Changing a nanobody against barrier-to-autointegration factor

The site on barrier-to-autointegration factor from Schizophora mixes aromatic and aliphatic side chains with acids and amides, spread over helices and loops. A binder must cover the greasy parts without burying polar groups that have no partner. Every structure and outcome here is computed, and none has experimental confirmation.

Target: MSETTQIKKYRKFAVPVTDLPGIGNVLGRRLNEAGFYEATDVFAQYLQLRKDAKLFKEWMKHTCNASSKQATDCCNYLDYWCKECL

Starting nanobody: QVQLVETGGGSVQAGDSLTLSCAASERIDSFLSMGWYRQVPGKEREPVAALYILVDITNYADSVEGRFTISRDNAKNTMYLRMSSLKPEDTAVYYCAASALEDPYRLIRYWGQGTQVTVSS

Predicted complex (target, then binder):
């Protein structure tokens, strides 16, 4: 499955947050506790923060205690998705 | 409390068009996203279309892409789903939904009561 096809999957289906790079079962559970269940919920927040990487990474650190690496991996993937598919 | 009211459901023939409306009790430009879901008895509710309000980006389930169009009218606080080329498999209860941040770190989702769409062959 190509990168573009996988990105479209995250946008078009109820894909869990744990499918996002950097989000494993621990971070996924914490996001679910905060009401973010699907990858599109996290993507919507990224868009709400105007694609600001610094703000998004701080949001991840506060919301699910993401490490800097985990937050960066997720943020880079969402940014890549925006550039490839928007 | 946010209230969402769906209207526009009904019975139509295969190939017909139908437009659903979702009126919100608050300004829709304050939501993170809005969308349409549908449910067939005995199955889980599935996403149909989503609208990311701030950037006006839309997504569709593969089964409806090219046939359904989600849109909004901020002045009327209303979201729409225009459904064309309807098929019997589109028969379901359609729910509108809106997602809003309760605070910067908590997302809450509101649901309408649903409207029945029945498509006969």
């Amino acid at each position: 499955m190509s990168e573009t096809t996988q990105i479209k999957k995250y946008r078009k289906f109820a894909v869990p947050v744990t499918d996002l790079p950097g989000i494993g079962n621990v971070l996924g559970r914490r996001l679910n506790e905060a009401g973010f269940y699907e990858a599109t919920d996290v993507f919507a927040q990224y868009l709400q923060l105007r694609k600001d990487a610094k703000l998004f990474k701080e949001w991840m650190k506060h919301t699910c205690n993401a490490s800097s690496k985990q937050a960066t991996d997720c943020c880079n993937y969402l940014d890549y998705w925006c550039k490839e598919c928007l | 409390q946010v209230q969402l009211v769906e209207t526009g459901g009904g019975s139509v023939q295969a190939g017909d068009s139908l437009t659903l409306s979702c009126a919100a009790s608050e300004r829709i430009d304050s939501f993170l996203s809005m969308g349409w879901y549908r449910q067939v008895p005995g199955k889980e509710r599935e996403p149909v279309a989503a609208l990311y309000i701030l950037v006006d980006i839309t997504n569709y389930a593969d089964s409806v892409e090219g046939r359904f169009t989600i849109s909004r009218d901020n002045a009327k606080n209303t979201m729409y789903l225009r459904m064309s080329s309807l098929k019997p498999e589109d028969t379901a209860v359609y729910y509108c939904a809106a997602s809003a941040l309760e605070d910067p770190y908590r997302l809450i989702r509101y649901w309408g009561q649903g409207t029945q769409v029945t498509v006969s062959s």

Numbering runs sequentially along each chain, with no antibody scheme. Every change is in the binder, and each variant is made from, and compared with, the best design so far.

1. Problem: What happens to predicted affinity with p.Leu101Arg? Solution: It falls, and the change is dropped. Leu101 in CDR3 only grazes target Phe36, Gln45 and Gln48. The variant has no reliable pose, so contacts cannot explain the decline.

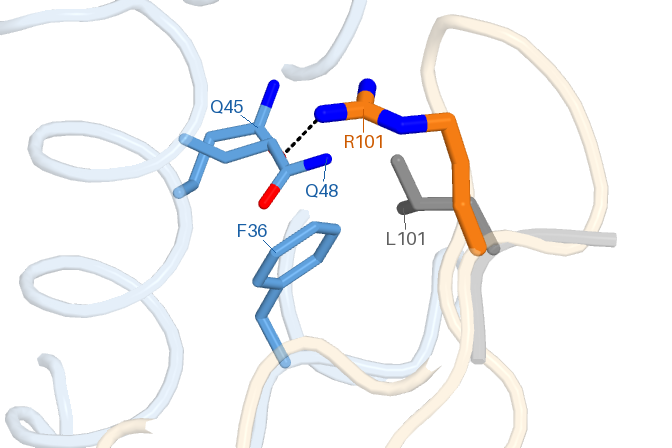
The p.Leu101Arg change beside target Phe36, Gln45 and Gln48, with the old side chain gray, the new one orange and target residues blue. In every panel, a dashed line is a polar contact in that particular model; the text goes by what most predictions agree on, which may be fewer bonds.

2. Problem: Does p.Val55Met + p.Tyr105Met + p.Arg106Pro improve predicted binding? Solution: No, it makes it much worse. Val55 in CDR2 rests on target Leu47, while in CDR3 Tyr105 lies against target Trp59 and His62 and Arg106 brushes Ala34 and Phe36. The variant cannot be placed confidently, and no single change can be blamed.

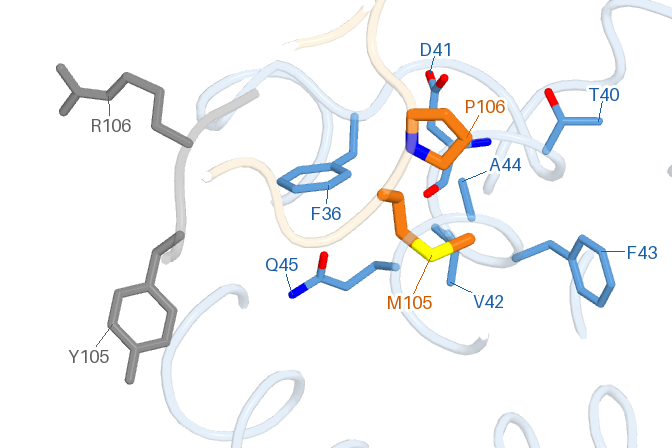
Changes p.Tyr105Met and p.Arg106Pro, laid onto the earlier pose, with target Phe36 and Thr40 through Gln45.

3. Problem: Does p.Leu54Ser + p.Leu101Arg + p.Arg106Gly push predicted affinity up or down? Solution: Far down. All three original residues touch the target lightly, Leu54 in CDR2 at target Gln48 and Arg50. Glycine may loosen CDR3, but the uncertain pose leaves the cause open.

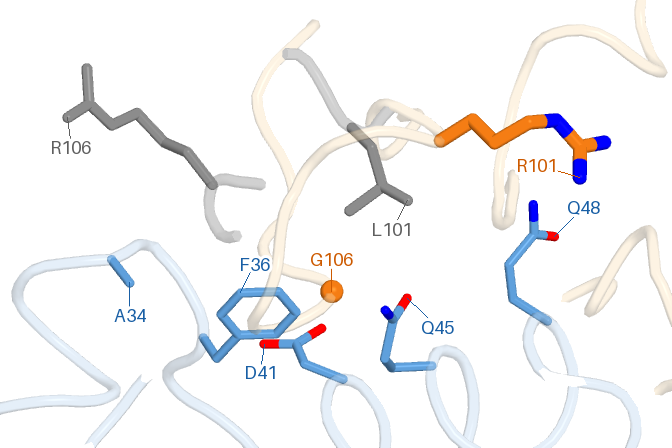
Changes p.Leu101Arg and p.Arg106Gly, laid onto the earlier pose, with target Ala34, Phe36, Asp41, Gln45 and Gln48.

4. Problem: What consequence does p.Leu54Pro + p.Asn59Asp + p.Tyr105Ile have? Solution: Predicted binding becomes much weaker. Asn59 in CDR2 merely skims target Arg11, whereas Tyr105 has substantial contact to lose. Removing its ring is one possible cause, though no dependable pose emerges.

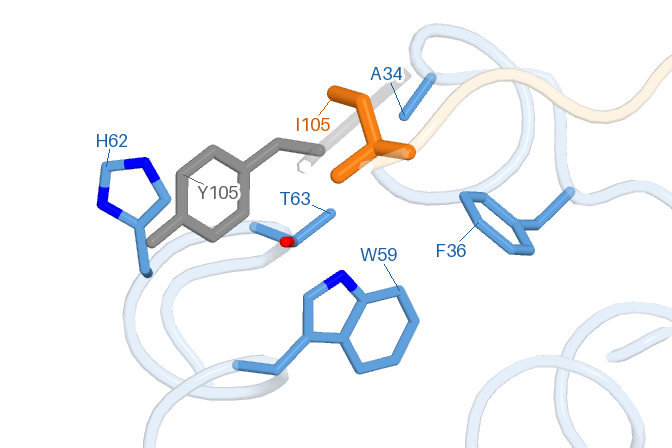
The p.Tyr105Ile change with target Ala34, Phe36, Trp59, His62 and Thr63.

5. Problem: What happens to affinity with p.Asp103Ser + p.Arg106Gly + p.Arg109Phe, all in CDR3? Solution: It is predicted to fall steeply. Asp103 has no lasting contact, but Arg109 forms a salt bridge with target Asp41, which phenylalanine cannot reproduce. That may contribute, although the pose is unresolved and the changes come together.

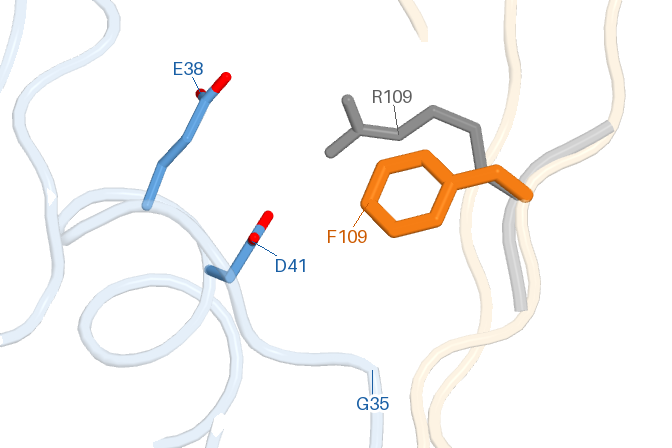
The p.Arg109Phe change, laid onto the earlier pose, with target Gly35, Glu38 and Asp41.

6. Problem: Does p.Leu32Tyr make the binder stick better? Solution: Yes, predicted binding improves, and this becomes the best design so far. In CDR1, tyrosine keeps leucine's packing against target Ala44 and Gln48 and adds a hydrogen bond to Gln45. Binder Val55 also gains contact with target Ala44. A ring with a polar tip seems to suit this partly polar helix.

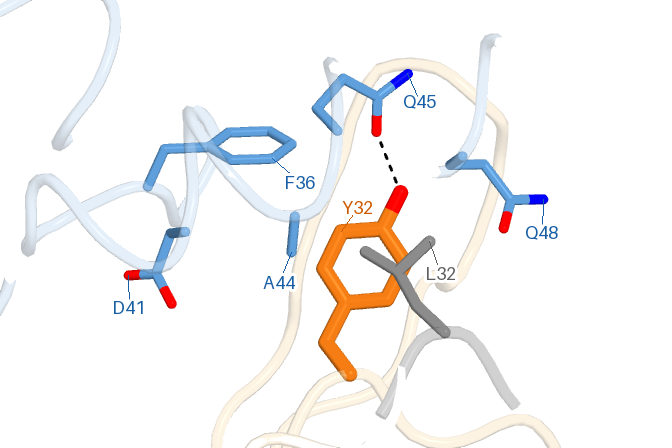
The p.Leu32Tyr change with target Phe36, Asp41, Ala44, Gln45 and Gln48.

7. Problem: Which way does p.Tyr105Glu move predicted affinity? Solution: Sharply down. A flexible acid replaces the ring lying against target Trp59 and His62, and no credible pose remains. Glutamate probably covers these aromatic neighbors poorly.

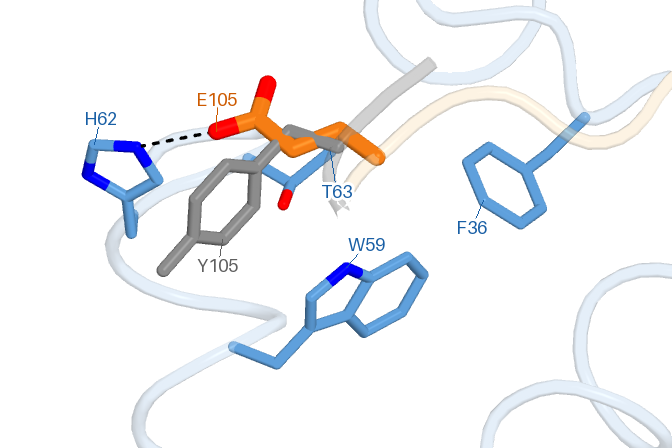
The p.Tyr105Glu change with target Phe36, Trp59, His62 and Thr63.

8. Problem: What does p.Ala50Phe + p.Leu54Lys + p.Leu107Pro do to binding? Solution: It becomes far weaker in the prediction. Ala50 in CDR2 has no regular contact, and Leu54 now rests on target Gln48. Leu107 in CDR3 covers target Gly35 and Phe36 and makes a backbone-to-backbone hydrogen bond with Ala34. Proline lacks an amide hydrogen and might disrupt this pairing, but the pose is unreliable and no change is isolated.

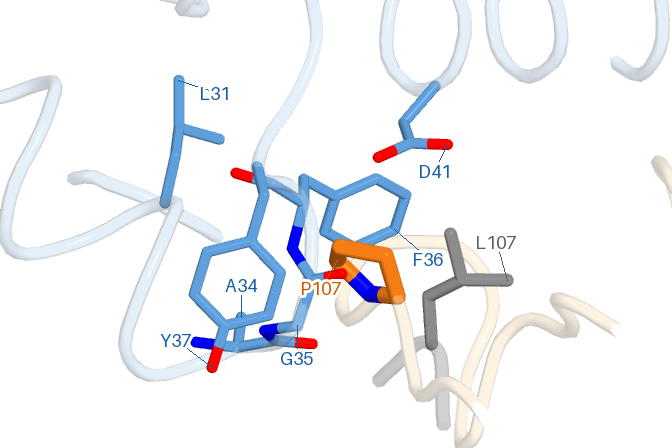
The p.Leu107Pro change, laid onto the earlier pose, with target Leu31, Ala34 through Tyr37 and Asp41.

9. Problem: How does predicted affinity respond to p.Tyr32Glu + p.Asn59Trp + p.Leu107Met? Solution: It falls heavily. The variant replaces two well-packed residues, Tyr32 and Leu107, along with Asn59, which now grazes target Tyr10. Without a trustworthy pose, their shares of the loss are unknown.

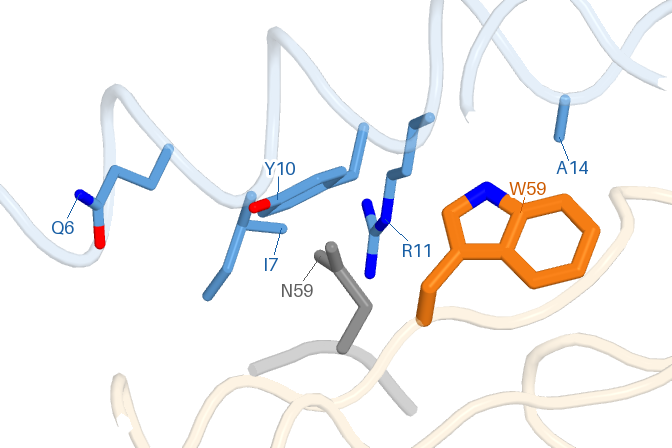
The p.Asn59Trp change with target Gln6, Ile7, Tyr10, Arg11 and Ala14.

10. Problem: Does p.Leu107Tyr help the binder hold the target? Solution: No, predicted binding is much worse, and the pose becomes uncertain. Leucine fits against target Gly35 and Phe36 beside its backbone bond to Ala34, where a rigid ring may be too bulky.

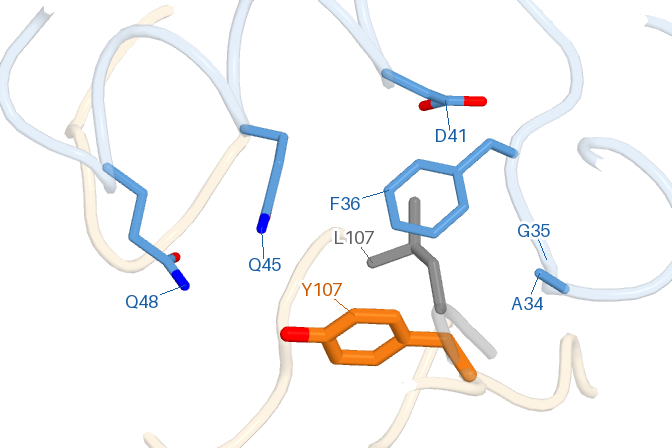
The p.Leu107Tyr change with target Ala34, Gly35, Phe36, Asp41, Gln45 and Gln48.

11. Problem: Does p.Leu107Phe send predicted affinity up or down? Solution: A long way down, again with no convincing pose. Phenylalanine lacks tyrosine's hydroxyl, so that group alone cannot account for both results. The target loop at Gly35 and Phe36 seems to prefer leucine's shape.

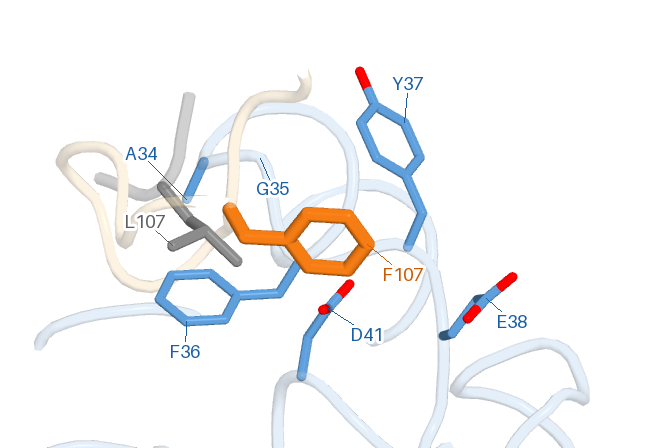
The p.Leu107Phe change, laid onto the earlier pose, with target Ala34 through Glu38 and Asp41.

12. Problem: What follows from p.Ile57Asp? Solution: Predicted binding becomes much weaker. Neither residue at this CDR2 position holds a steady target contact, but binder Val55 loses its packing on target Ala44. The charge may unsettle the loop, though the contacts explain little of so large a drop.

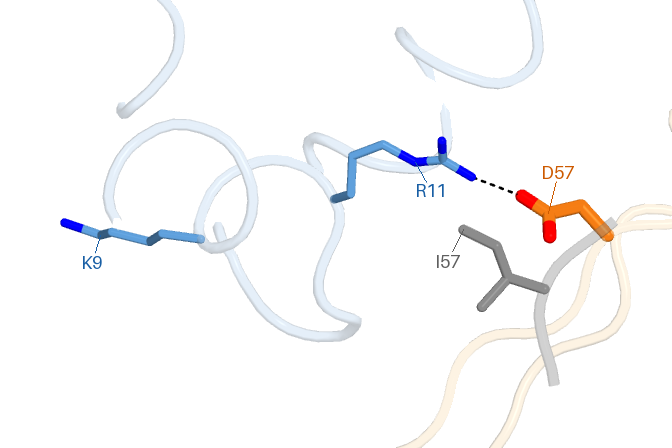
The p.Ile57Asp change with target Lys9 and Arg11.

13. Problem: What happens to predicted affinity with p.Tyr105Leu? Solution: It falls markedly. Leucine keeps contact with target His62 but loses Trp59, and the pose shifts. Hydrophobicity alone appears insufficient: every replacement tried here removes the ring and fares badly, suggesting that its broad, flat face matters.

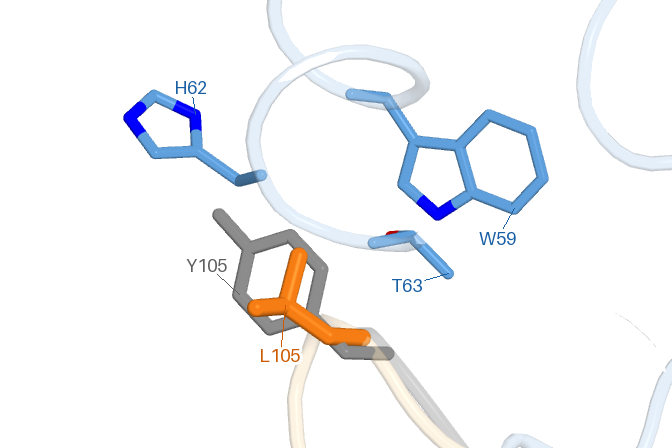
The p.Tyr105Leu change with target Trp59, His62 and Thr63.

14. Problem: Is the binder expected to stick better with p.Ser33Arg? Solution: Yes, and the change is carried forward alongside Tyr32. Serine at this CDR1 position has no stable contact, whereas arginine forms salt bridges with target Glu38 and Asp41. Its length and positive charge likely suit this acidic pair. Binder Tyr32 also gains packing on target Phe36, and binder Tyr52 a hydrogen bond to the backbone of target Asp41.

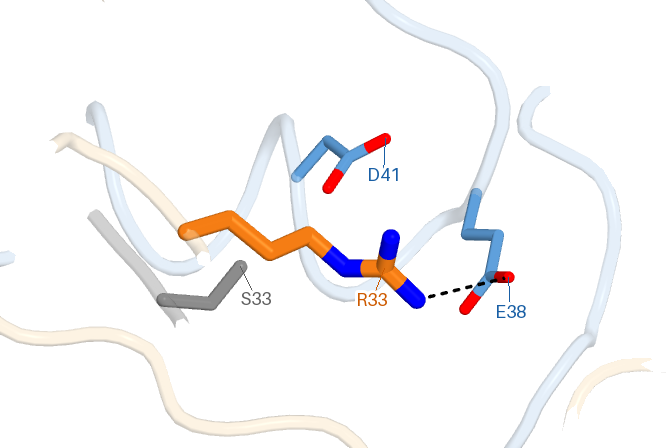
The p.Ser33Arg change with target Glu38 and Asp41.

15. Problem: Which way does p.Leu101Arg + p.Asp103Ser + p.Pro104Tyr shift predicted affinity? Solution: Up, and all three CDR3 changes are kept. Where Leu101 only brushes target Gln48, arginine hydrogen bonds to Gln45 and Gln48. Tyr104 retains proline's backbone hydrogen bond to target Trp59 and adds packing on Leu49 and Trp59. Position 103 still makes no steady contact. Credit cannot be divided, and since p.Leu101Arg alone lowers predicted affinity in variant 1, its effect may depend on the surrounding residues.

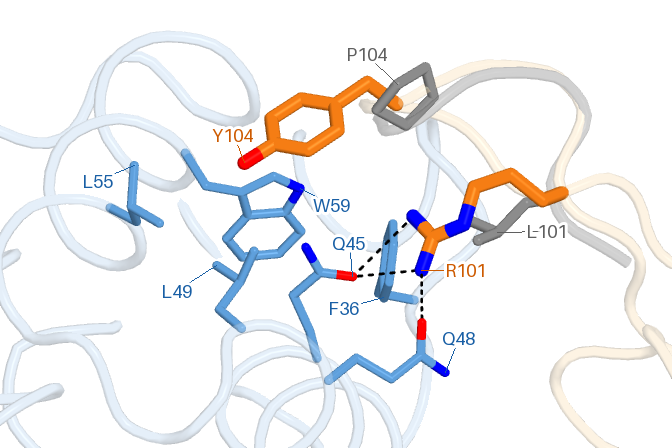
Changes p.Pro104Tyr and p.Leu101Arg with target Phe36, Gln45, Gln48, Leu49, Leu55 and Trp59.

16. Problem: What consequence does p.Arg109Lys have? Solution: Predicted binding becomes far weaker, and arginine stays. In this design Arg109 lies against target Tyr37, which lysine scarcely reaches. Both are positive, so the flat guanidinium group probably supplies packing that charge alone cannot.

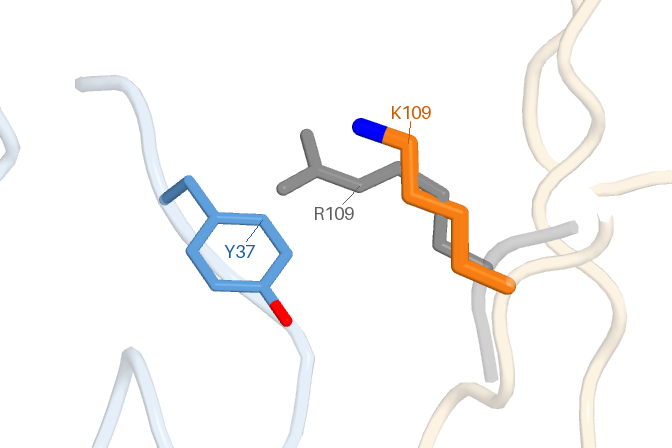
The p.Arg109Lys change with target Tyr37.

The overall best is variant 15, carrying p.Leu32Tyr + p.Ser33Arg + p.Leu101Arg + p.Asp103Ser + p.Pro104Tyr. It is predicted to bind far better than the starting nanobody, with a confidently modelled interface.

Final nanobody: QVQLVETGGGSVQAGDSLTLSCAASERIDSFYRMGWYRQVPGKEREPVAALYILVDITNYADSVEGRFTISRDNAKNTMYLRMSSLKPEDTAVYYCAASARESYYRLIRYWGQGTQVTVSS

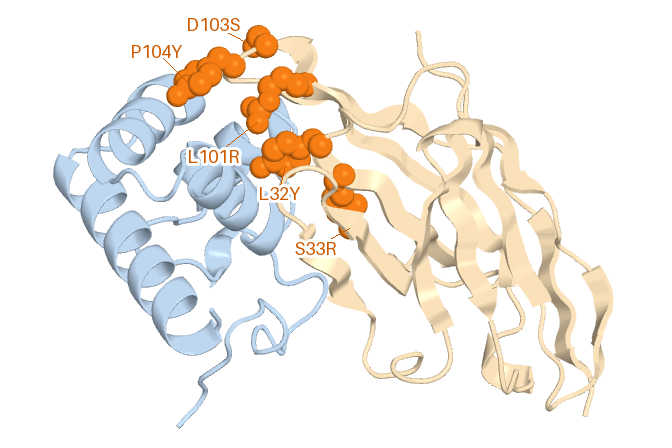
The whole final complex, with the target pale blue, the binder pale orange and side chains that differ from the start as orange spheres.

Against this target, the predictions favor a CDR1 with tyrosine at 32, on the target helix around Ala44 and Gln45, and arginine at 33, facing target Glu38 and Asp41. In CDR3 they favor tyrosine at 105 against target Trp59 and His62, leucine at 107 against Gly35 and Phe36, and arginine at 109 against Tyr37. Binder Arg101, Ser103 and Tyr104 are supported only as a set.

In the final model, binder Tyr52, Leu54, Val55 and Ile57 add packing along target Thr40 through Gln48, while binder Pro47, Ala50, Asn59 and Ala61 surround target Phe13. Most of these are never changed singly, so their preferences are less certain.

The predictions argue against removing the ring at binder position 105, adding one at 107, or placing aspartate at 57 or lysine at 109. They favor adding polar partners and packing while preserving the contacts already in place.